Variants of a nanobody against ATP phosphoribosyltransferase

The starting design is a 121-residue nanobody modelled against a fungal ATP phosphoribosyltransferase. All structures and binding outcomes here are computed, not measured.

Target: MASSLRRFTLVFYVPPASAAACKAAIFKAGAGRYPGPGGYTECAWQTSGTGQFRPGDAANPAIGKVGELEETPEVRVETLIVGEDTTRNAVAALKEAHPYEEVPYQVYRVEDF

Starting design: QVQLQESGGGLVQPGGSLRLSCAASGFTVYDYLMSWVRQAPGKGLEVVSDIAKGTDSTYYADSVRGRFTISRDNAKNTLYLQMNSLKPEDTAVYYCAKYKGEDGDRGIGYRGPGTQVTVSS

Modelled complex:
Amino acid sequence: MASSLRRFTLVFYVPPASAAACKAAIFKAGAGRYPGPGGYTECAWQTSGTGQFRPGDAANPAIGKVGELEETPEVRVETLIVGEDTTRNAVAALKEAHPYEEVPYQVYRVEDF
Amino acid sequence: QVQLQESGGGLVQPGGSLRLSCAASGFTVYDYLMSWVRQAPGKGLEVVSDIAKGTDSTYYADSVRGRFTISRDNAKNTLYLQMNSLKPEDTAVYYCAKYKGEDGDRGIGYRGPGTQVTVSS
């Protein structure tokens, strides 16, 4: 049964003030738990950086202008998730905690080499 | 209707202090990531400080860390920026901003008209 569990890497981007809340939410949902004998939990990697975007014609930016490149400080977080259901729960928890309406995230399948 | 109104700006000497206020209506400040952003003359926008939705977790730009403090009063639905040890390079228009715009991207969704801070001898 354990061999049938698929592993995923969840990557997301968040304003720095919200990074802790987002990590706490996904860890509570089961992200960041390594299956090895060490029993490590709350495992993640993150880096501070600059996010960028260009608002489209349908956007209503309060600060920038439609068509102009915007930059903002963000943290990139990545973590391992074991199991499809746990991954679905972690993504739902991320969306609830994240400050953006459209959450910037990706889920990658991890191969078992 | 989301509305944000900044106040508290003015002319101050270097080393002085100001407290900016942002009265919000149409939403609950505690439920959203809130920011102070500024625009100095001839420069782009700089995120000065954030406060996370639902917590007291904060962010400060390196240029203001240790001098500025973001806070909110949930009973008054108001965001604050305490600015101490002001420097001429802090001269800018300061905007209060609410994240989660109608288009749902990474951008700041709503801001007020801003308040001018001028730090000069």

Numbering runs sequentially along each chain, not by an antibody scheme. Target residues are always marked as such; all others are the binder's.

In CDR1, Leu33 rests on target Pro15 and Pro99. In CDR2, Ala52 and Tyr59 meet the helix around target Ala17, while Lys53 hydrogen-bonds to the backbone of target Glu96 and His98. CDR3 lies along the loop bearing target Tyr100 and Glu101, and framework residues Val37, Leu45 and Arg111 gather around target Ile63. This design is the first reference, the best so far, against which a variant is judged.

With threonine in place of Tyr59 and serine in place of Gly104, is predicted binding increased, decreased or unchanged?

Prediction: Greatly decreased. Tyr59 lies across target Pro16, Ala17 and Pro73, whereas Gly104 only grazes the target. Aromatic rings stack well on prolines, so losing the ring is a plausible cause, but the variant cannot be placed reliably and the two effects cannot be separated.

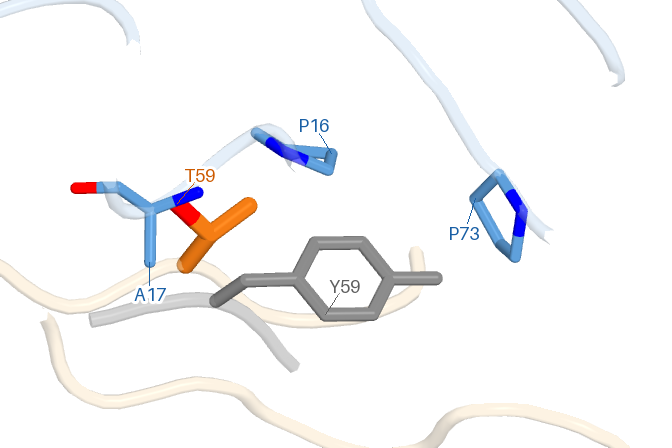
Threonine (orange) in place of Tyr59 (gray), with target Pro16, Ala17 and Pro73 (blue). Dashes in these pictures mark polar contacts in a single prediction; the description keeps to bonds found in a majority of the models.

Is a variant with isoleucine in place of Tyr59, tyrosine in place of Lys100 and methionine in place of Asp103 expected to outperform the reference?

Prediction: No, it underperforms badly, with no dependable binding position. Isoleucine is hydrophobic but offers the target's prolines no flat face. Replacing Lys100, which leans on target Tyr100 and Glu101, may also matter; Asp103 has little contact to lose.

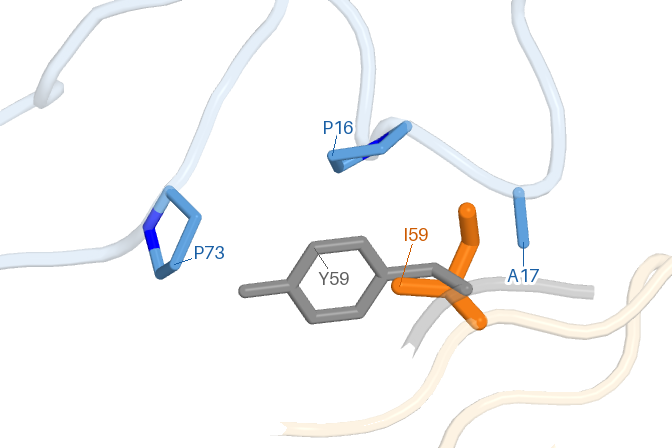
Isoleucine in place of Tyr59, with target Pro16, Ala17 and Pro73.

A quick check on leucine in place of Glu102 and serine in place of Gly109: predicted gain, loss or wash?

Prediction: A wash, so the reference stays. Leucine gives up a faint contact with target Glu101, and serine skims target Asn60 and Ala62 much as glycine does. Both side chains appear peripheral.

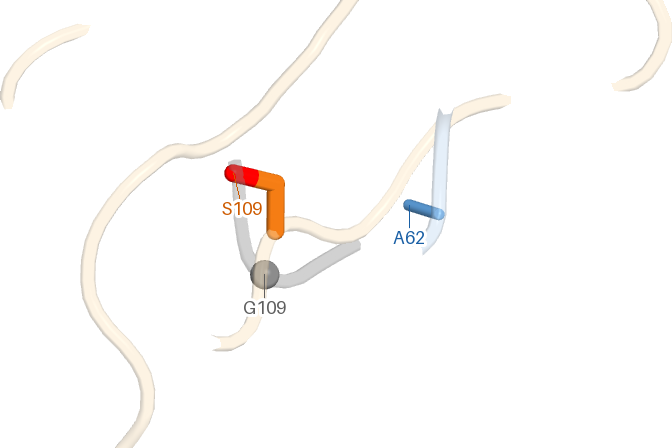
Serine in place of Gly109, with target Ala62.

Is the target expected to be bound less tightly with tyrosine in place of Ala52 and methionine in place of Tyr99?

Prediction: Yes, far less tightly. Ala52 sits against target Ala17, where a large ring may not fit, and Tyr99 rests on target Tyr100. No convincing complex emerges, so crowding remains an inference.

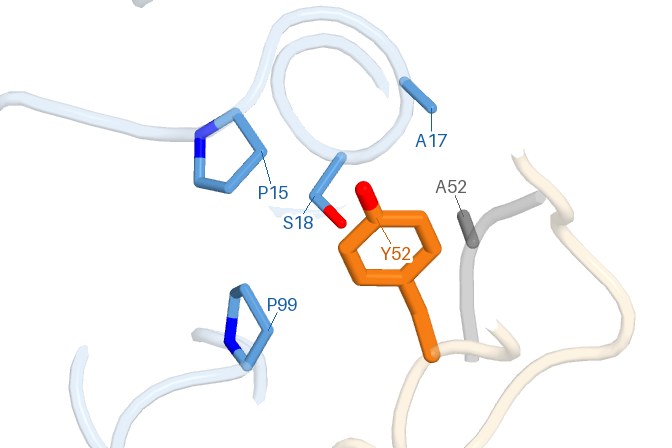
Tyrosine in place of Ala52, with target Pro15, Ala17, Ser18 and Pro99.

Is modelled binding tighter or looser with asparagine in place of Asp50, leucine in place of Ala52 and phenylalanine in place of Ser57?

Prediction: Much looser, and the binder's placement becomes uncertain. All three original residues face target Ala17, with only Ala52 packed against it. Added bulk may hold CDR2 off this helix, though no single mutation can be blamed.

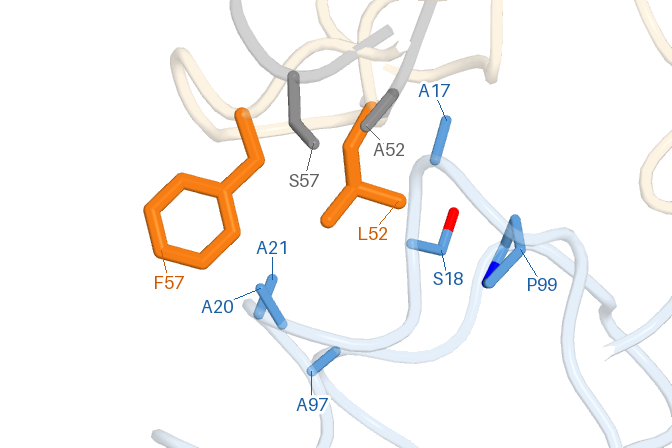
Leucine in place of Ala52 and phenylalanine in place of Ser57, with target Ala17, Ser18, Ala20 and Ala21.

Would a variant with serine in place of Gly104 and phenylalanine in place of Asp105 be expected to keep, gain or lose binding?

Prediction: Likely to gain, and both mutations enter the reference. Asp105 hardly reaches target Tyr100, but Phe105 settles against target Ala59 and Glu102 and pairs its backbone with that glutamate's. Ser104 makes only glancing contact. The new packing probably anchors CDR3, although the gain belongs to the pair.

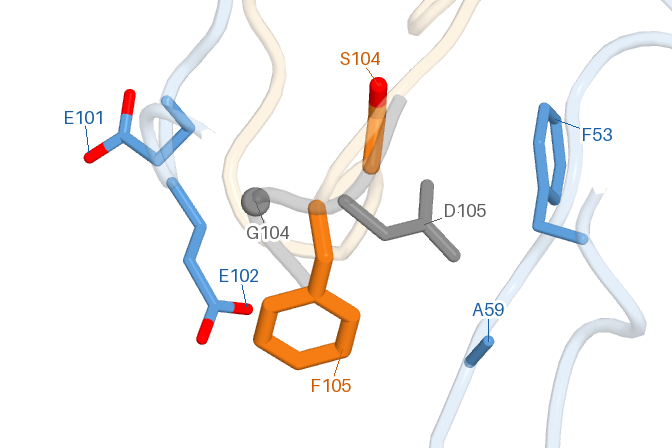
Phenylalanine in place of Asp105 and serine in place of Gly104, with target Phe53, Ala59, Glu101 and Glu102.

With phenylalanine in place of Leu33 and tyrosine in place of Phe105, is computed binding increased, decreased or unchanged?

Prediction: Sharply decreased. Leu33 fits against target Pro15 and Pro99, where a rigid ring may be too large, and tyrosine adds a hydroxyl to the ring that meets target Ala59. Without a trustworthy structure, either could be responsible.

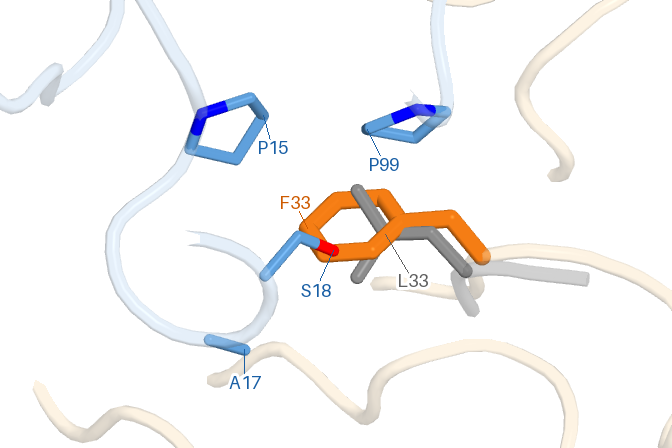
Phenylalanine in place of Leu33, with target Pro15, Ala17, Ser18 and Pro99.

Is a variant with glycine in place of Tyr30, aspartate in place of Thr55 and glutamate in place of Phe105 predicted to outperform the reference?

Prediction: No, it underperforms. Glu105 keeps the backbone bond to target Glu102, but brings a like charge near it and leaves target Ala59. Positions 30 and 55 make no consistent contact before or after. Lys53 loses its bond to target Glu96, however, so they may act through loop shape.

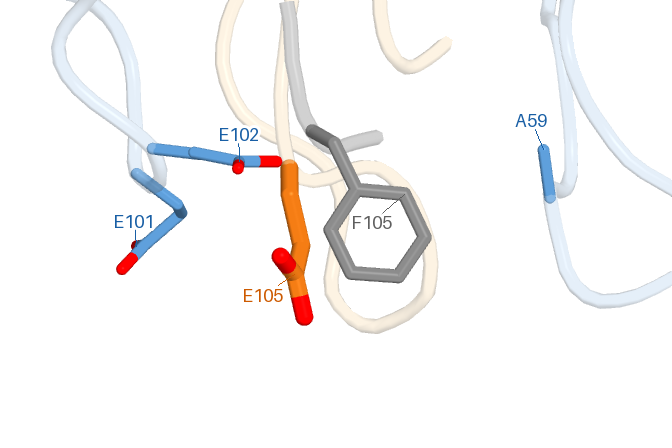
Glutamate in place of Phe105, with target Ala59, Glu101 and Glu102.

Proline in place of Ser57 and glutamine in place of Gly101: predicted gain, loss or wash?

Prediction: A loss. Both positions stay at the fringe, yet Lys53 lets go of target Glu96 and Lys100 comes off target Tyr100. Adding proline and removing glycine both restrict the backbone, which may displace these neighbours.

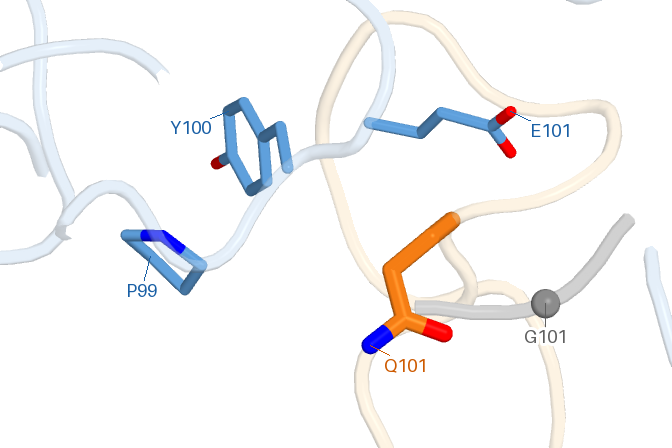
Glutamine in place of Gly101, with target Pro99, Tyr100 and Glu101.

Is the target expected to be bound less tightly with only glutamate in place of Phe105?

Prediction: No, about equally tightly, and the reference keeps Phe105. Glutamate loses target Ala59 and sits near the like charge of target Glu102. Its backbone bonds to both target Glu101 and Glu102, though, and Lys100 gains a salt bridge to target Glu101, which may compensate. The earlier loss with Glu105 therefore seems to involve position 30 or 55.

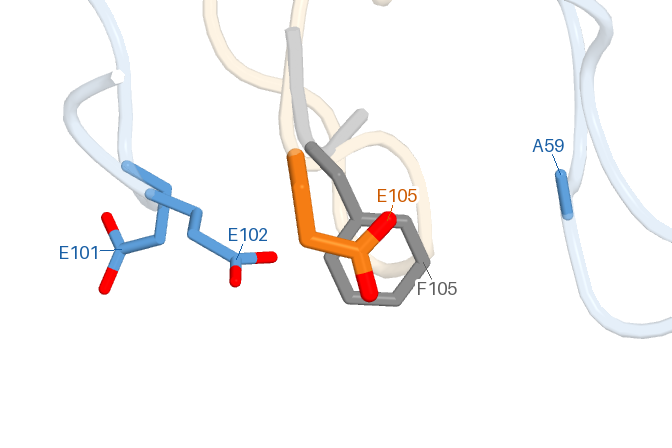
Glutamate in place of Phe105, beside target Ala59, Glu101 and Glu102.

Is modelled binding tighter or looser with tyrosine in place of Asp103?

Prediction: Tighter, and Tyr103 joins the reference. It gives up aspartate's packing against target Asn60 but keeps the backbone bond there, and the backbones of Tyr103 and Phe105 now both bond to target Glu101. Removing a negative charge may let CDR3 settle against this acidic loop.

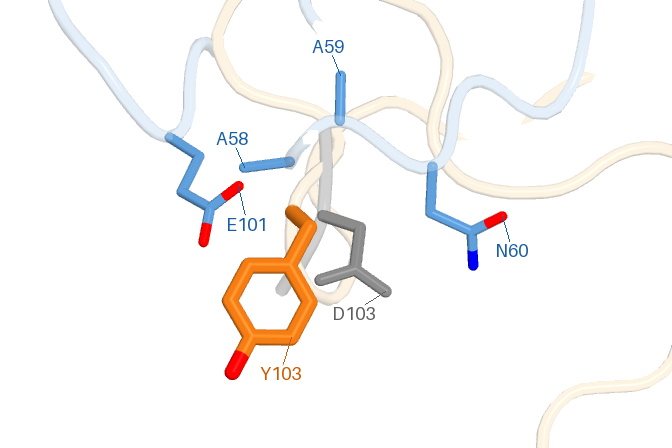
Tyrosine in place of Asp103, with target Ala58, Ala59, Asn60 and Glu101.

Would a variant with aspartate in place of Gly101 and methionine in place of Ile108 be expected to keep, gain or lose binding?

Prediction: Likely to lose. Ile108 presses on target Ile63, while methionine merely brushes target Pro61 and Ala62. Asp101 puts an acid near target Glu101, and Phe105 loses its backbone pairing with that residue. Poorer packing, repulsion or lost flexibility could each contribute.

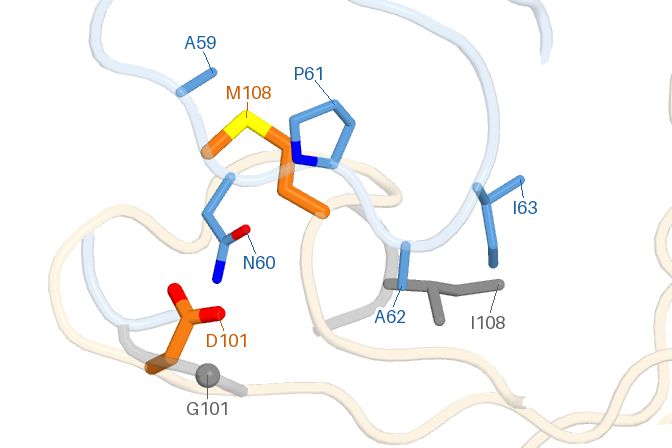
Methionine in place of Ile108 and aspartate in place of Gly101, with target Pro61, Ala62 and Ile63.

With threonine in place of Tyr99, is predicted binding increased, decreased or unchanged?

Prediction: Essentially unchanged, so the reference stands. Threonine still meets target Tyr100 and adds a hydrogen bond to the backbone of target Pro99, while Phe105 slips off target Ala59. The ring at 99 appears dispensable, which casts more suspicion on Tyr52 in the earlier variant that changed both positions.

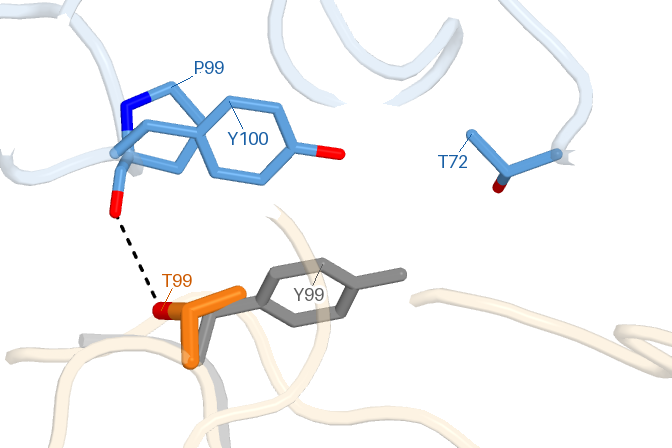
Threonine in place of Tyr99, with target Thr72, Pro99 and Tyr100.

Is a variant with aspartate in place of Phe105 expected to outperform the reference?

Prediction: No, it underperforms. The packing against target Ala59 and Glu102 disappears, along with this position's backbone bonds. Since glutamate is tolerated in an earlier reference, charge alone is an unlikely cause. Aspartate may be too short to pack while holding the backbone in place.

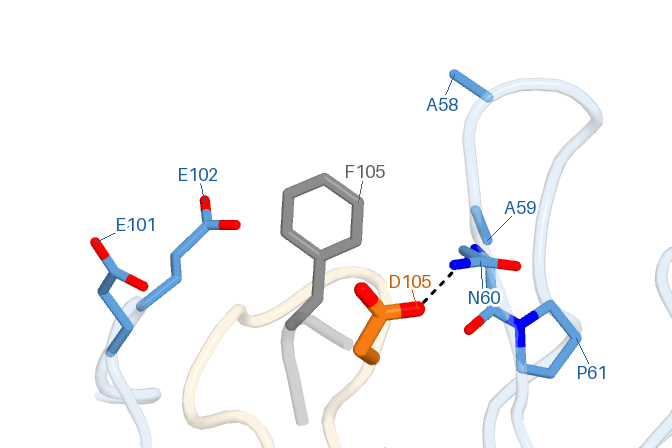
Aspartate in place of Phe105, with target Ala59, Asn60, Glu101 and Glu102.

Methionine in place of Ser57 and methionine in place of Lys100: predicted gain, loss or wash?

Prediction: A large loss. Met57 only grazes target Ala17 and Ala20, and Met100 still lies against target Glu101, but without lysine's complementary charge. Although Arg106 gains packing on target Glu74, Tyr103 loses its backbone bond to target Asn60, and Phe105 loses target Ala59 and its pairing with target Glu101. The lysine may help position CDR3, but its effect is not isolated.

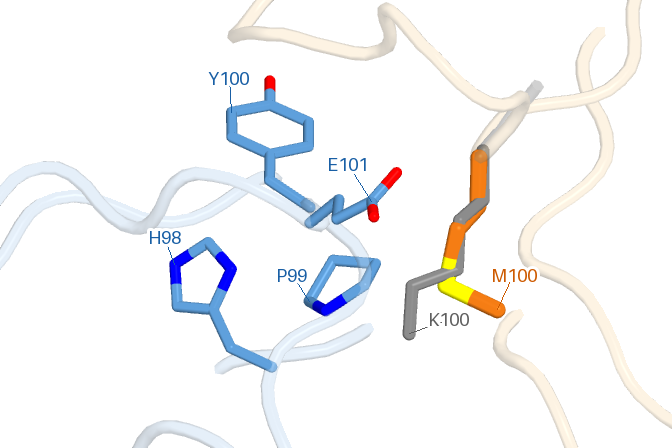
Methionine in place of Lys100, with target His98, Pro99, Tyr100 and Glu101.

Is the target expected to be bound less tightly with threonine in place of Tyr99, glycine in place of Ser104 and phenylalanine in place of Ile108?

Prediction: No, more tightly, and all three mutations are kept. The binder shifts, with position 108 moving from target Ile63 to target Thr72 while Thr99 stays on target Tyr100. Position 104 trades a bond to target Glu101 for backbone pairing with target Glu102, which Gly101 also gains. Lys100 pairs with the backbone of target Glu101, and Lys53 bonds to target His98. These gains apparently outweigh contacts lost by Tyr103 and Phe105. Thr99 alone is neutral, so the benefit probably needs one or both of the others.

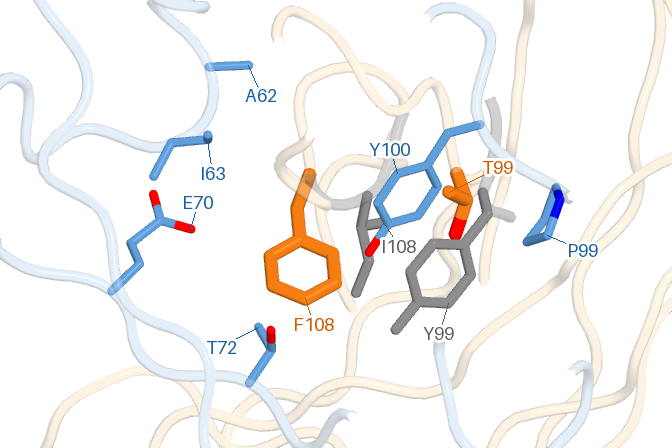
Phenylalanine in place of Ile108 and threonine in place of Tyr99, with target Ile63, Thr72, Pro99 and Tyr100.

This variant is the best overall: QVQLQESGGGLVQPGGSLRLSCAASGFTVYDYLMSWVRQAPGKGLEVVSDIAKGTDSTYYADSVRGRFTISRDNAKNTLYLQMNSLKPEDTAVYYCAKTKGEYGFRGFGYRGPGTQVTVSS

It differs from the start by Thr99, Tyr103, Phe105 and Phe108, with position 104 back to glycine. Its predicted binding is far better than the start's, and its modelled interface is moderately confident.

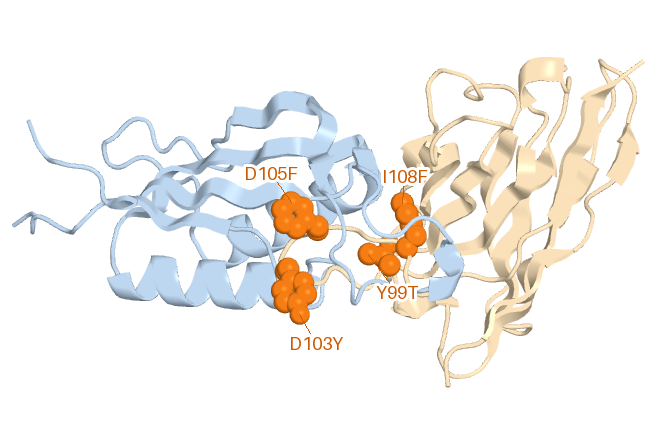
The final complex, with the target pale blue, the binder pale orange and side chains that differ from the start as orange spheres.

Against this target, the predictions favor a CDR3 whose backbone hydrogen-bonds along target Glu101 and Glu102. That arrangement goes with positive Lys100, glycines at 101 and 104, and tyrosine rather than aspartate at 103. Position 105 accepts phenylalanine, which ends up on target Phe53, or glutamate, and position 99 accepts tyrosine or threonine against target Tyr100. Around this loop, the favored design has Leu33 and aromatic Tyr59 on the target's prolines, small Ala52 against target Ala17, Lys53 bonded to the target's backbone, hydrophobic Phe108 on target Thr72, and Leu45 and Arg111 on target Ile63.

The predictions disfavor aspartate at 103 or 105. Less certainly, because these mutations come in combinations, they also disfavor extra bulk at 33 or 52 and the loss of the ring at 59, the charge at 100 or the glycine at 101.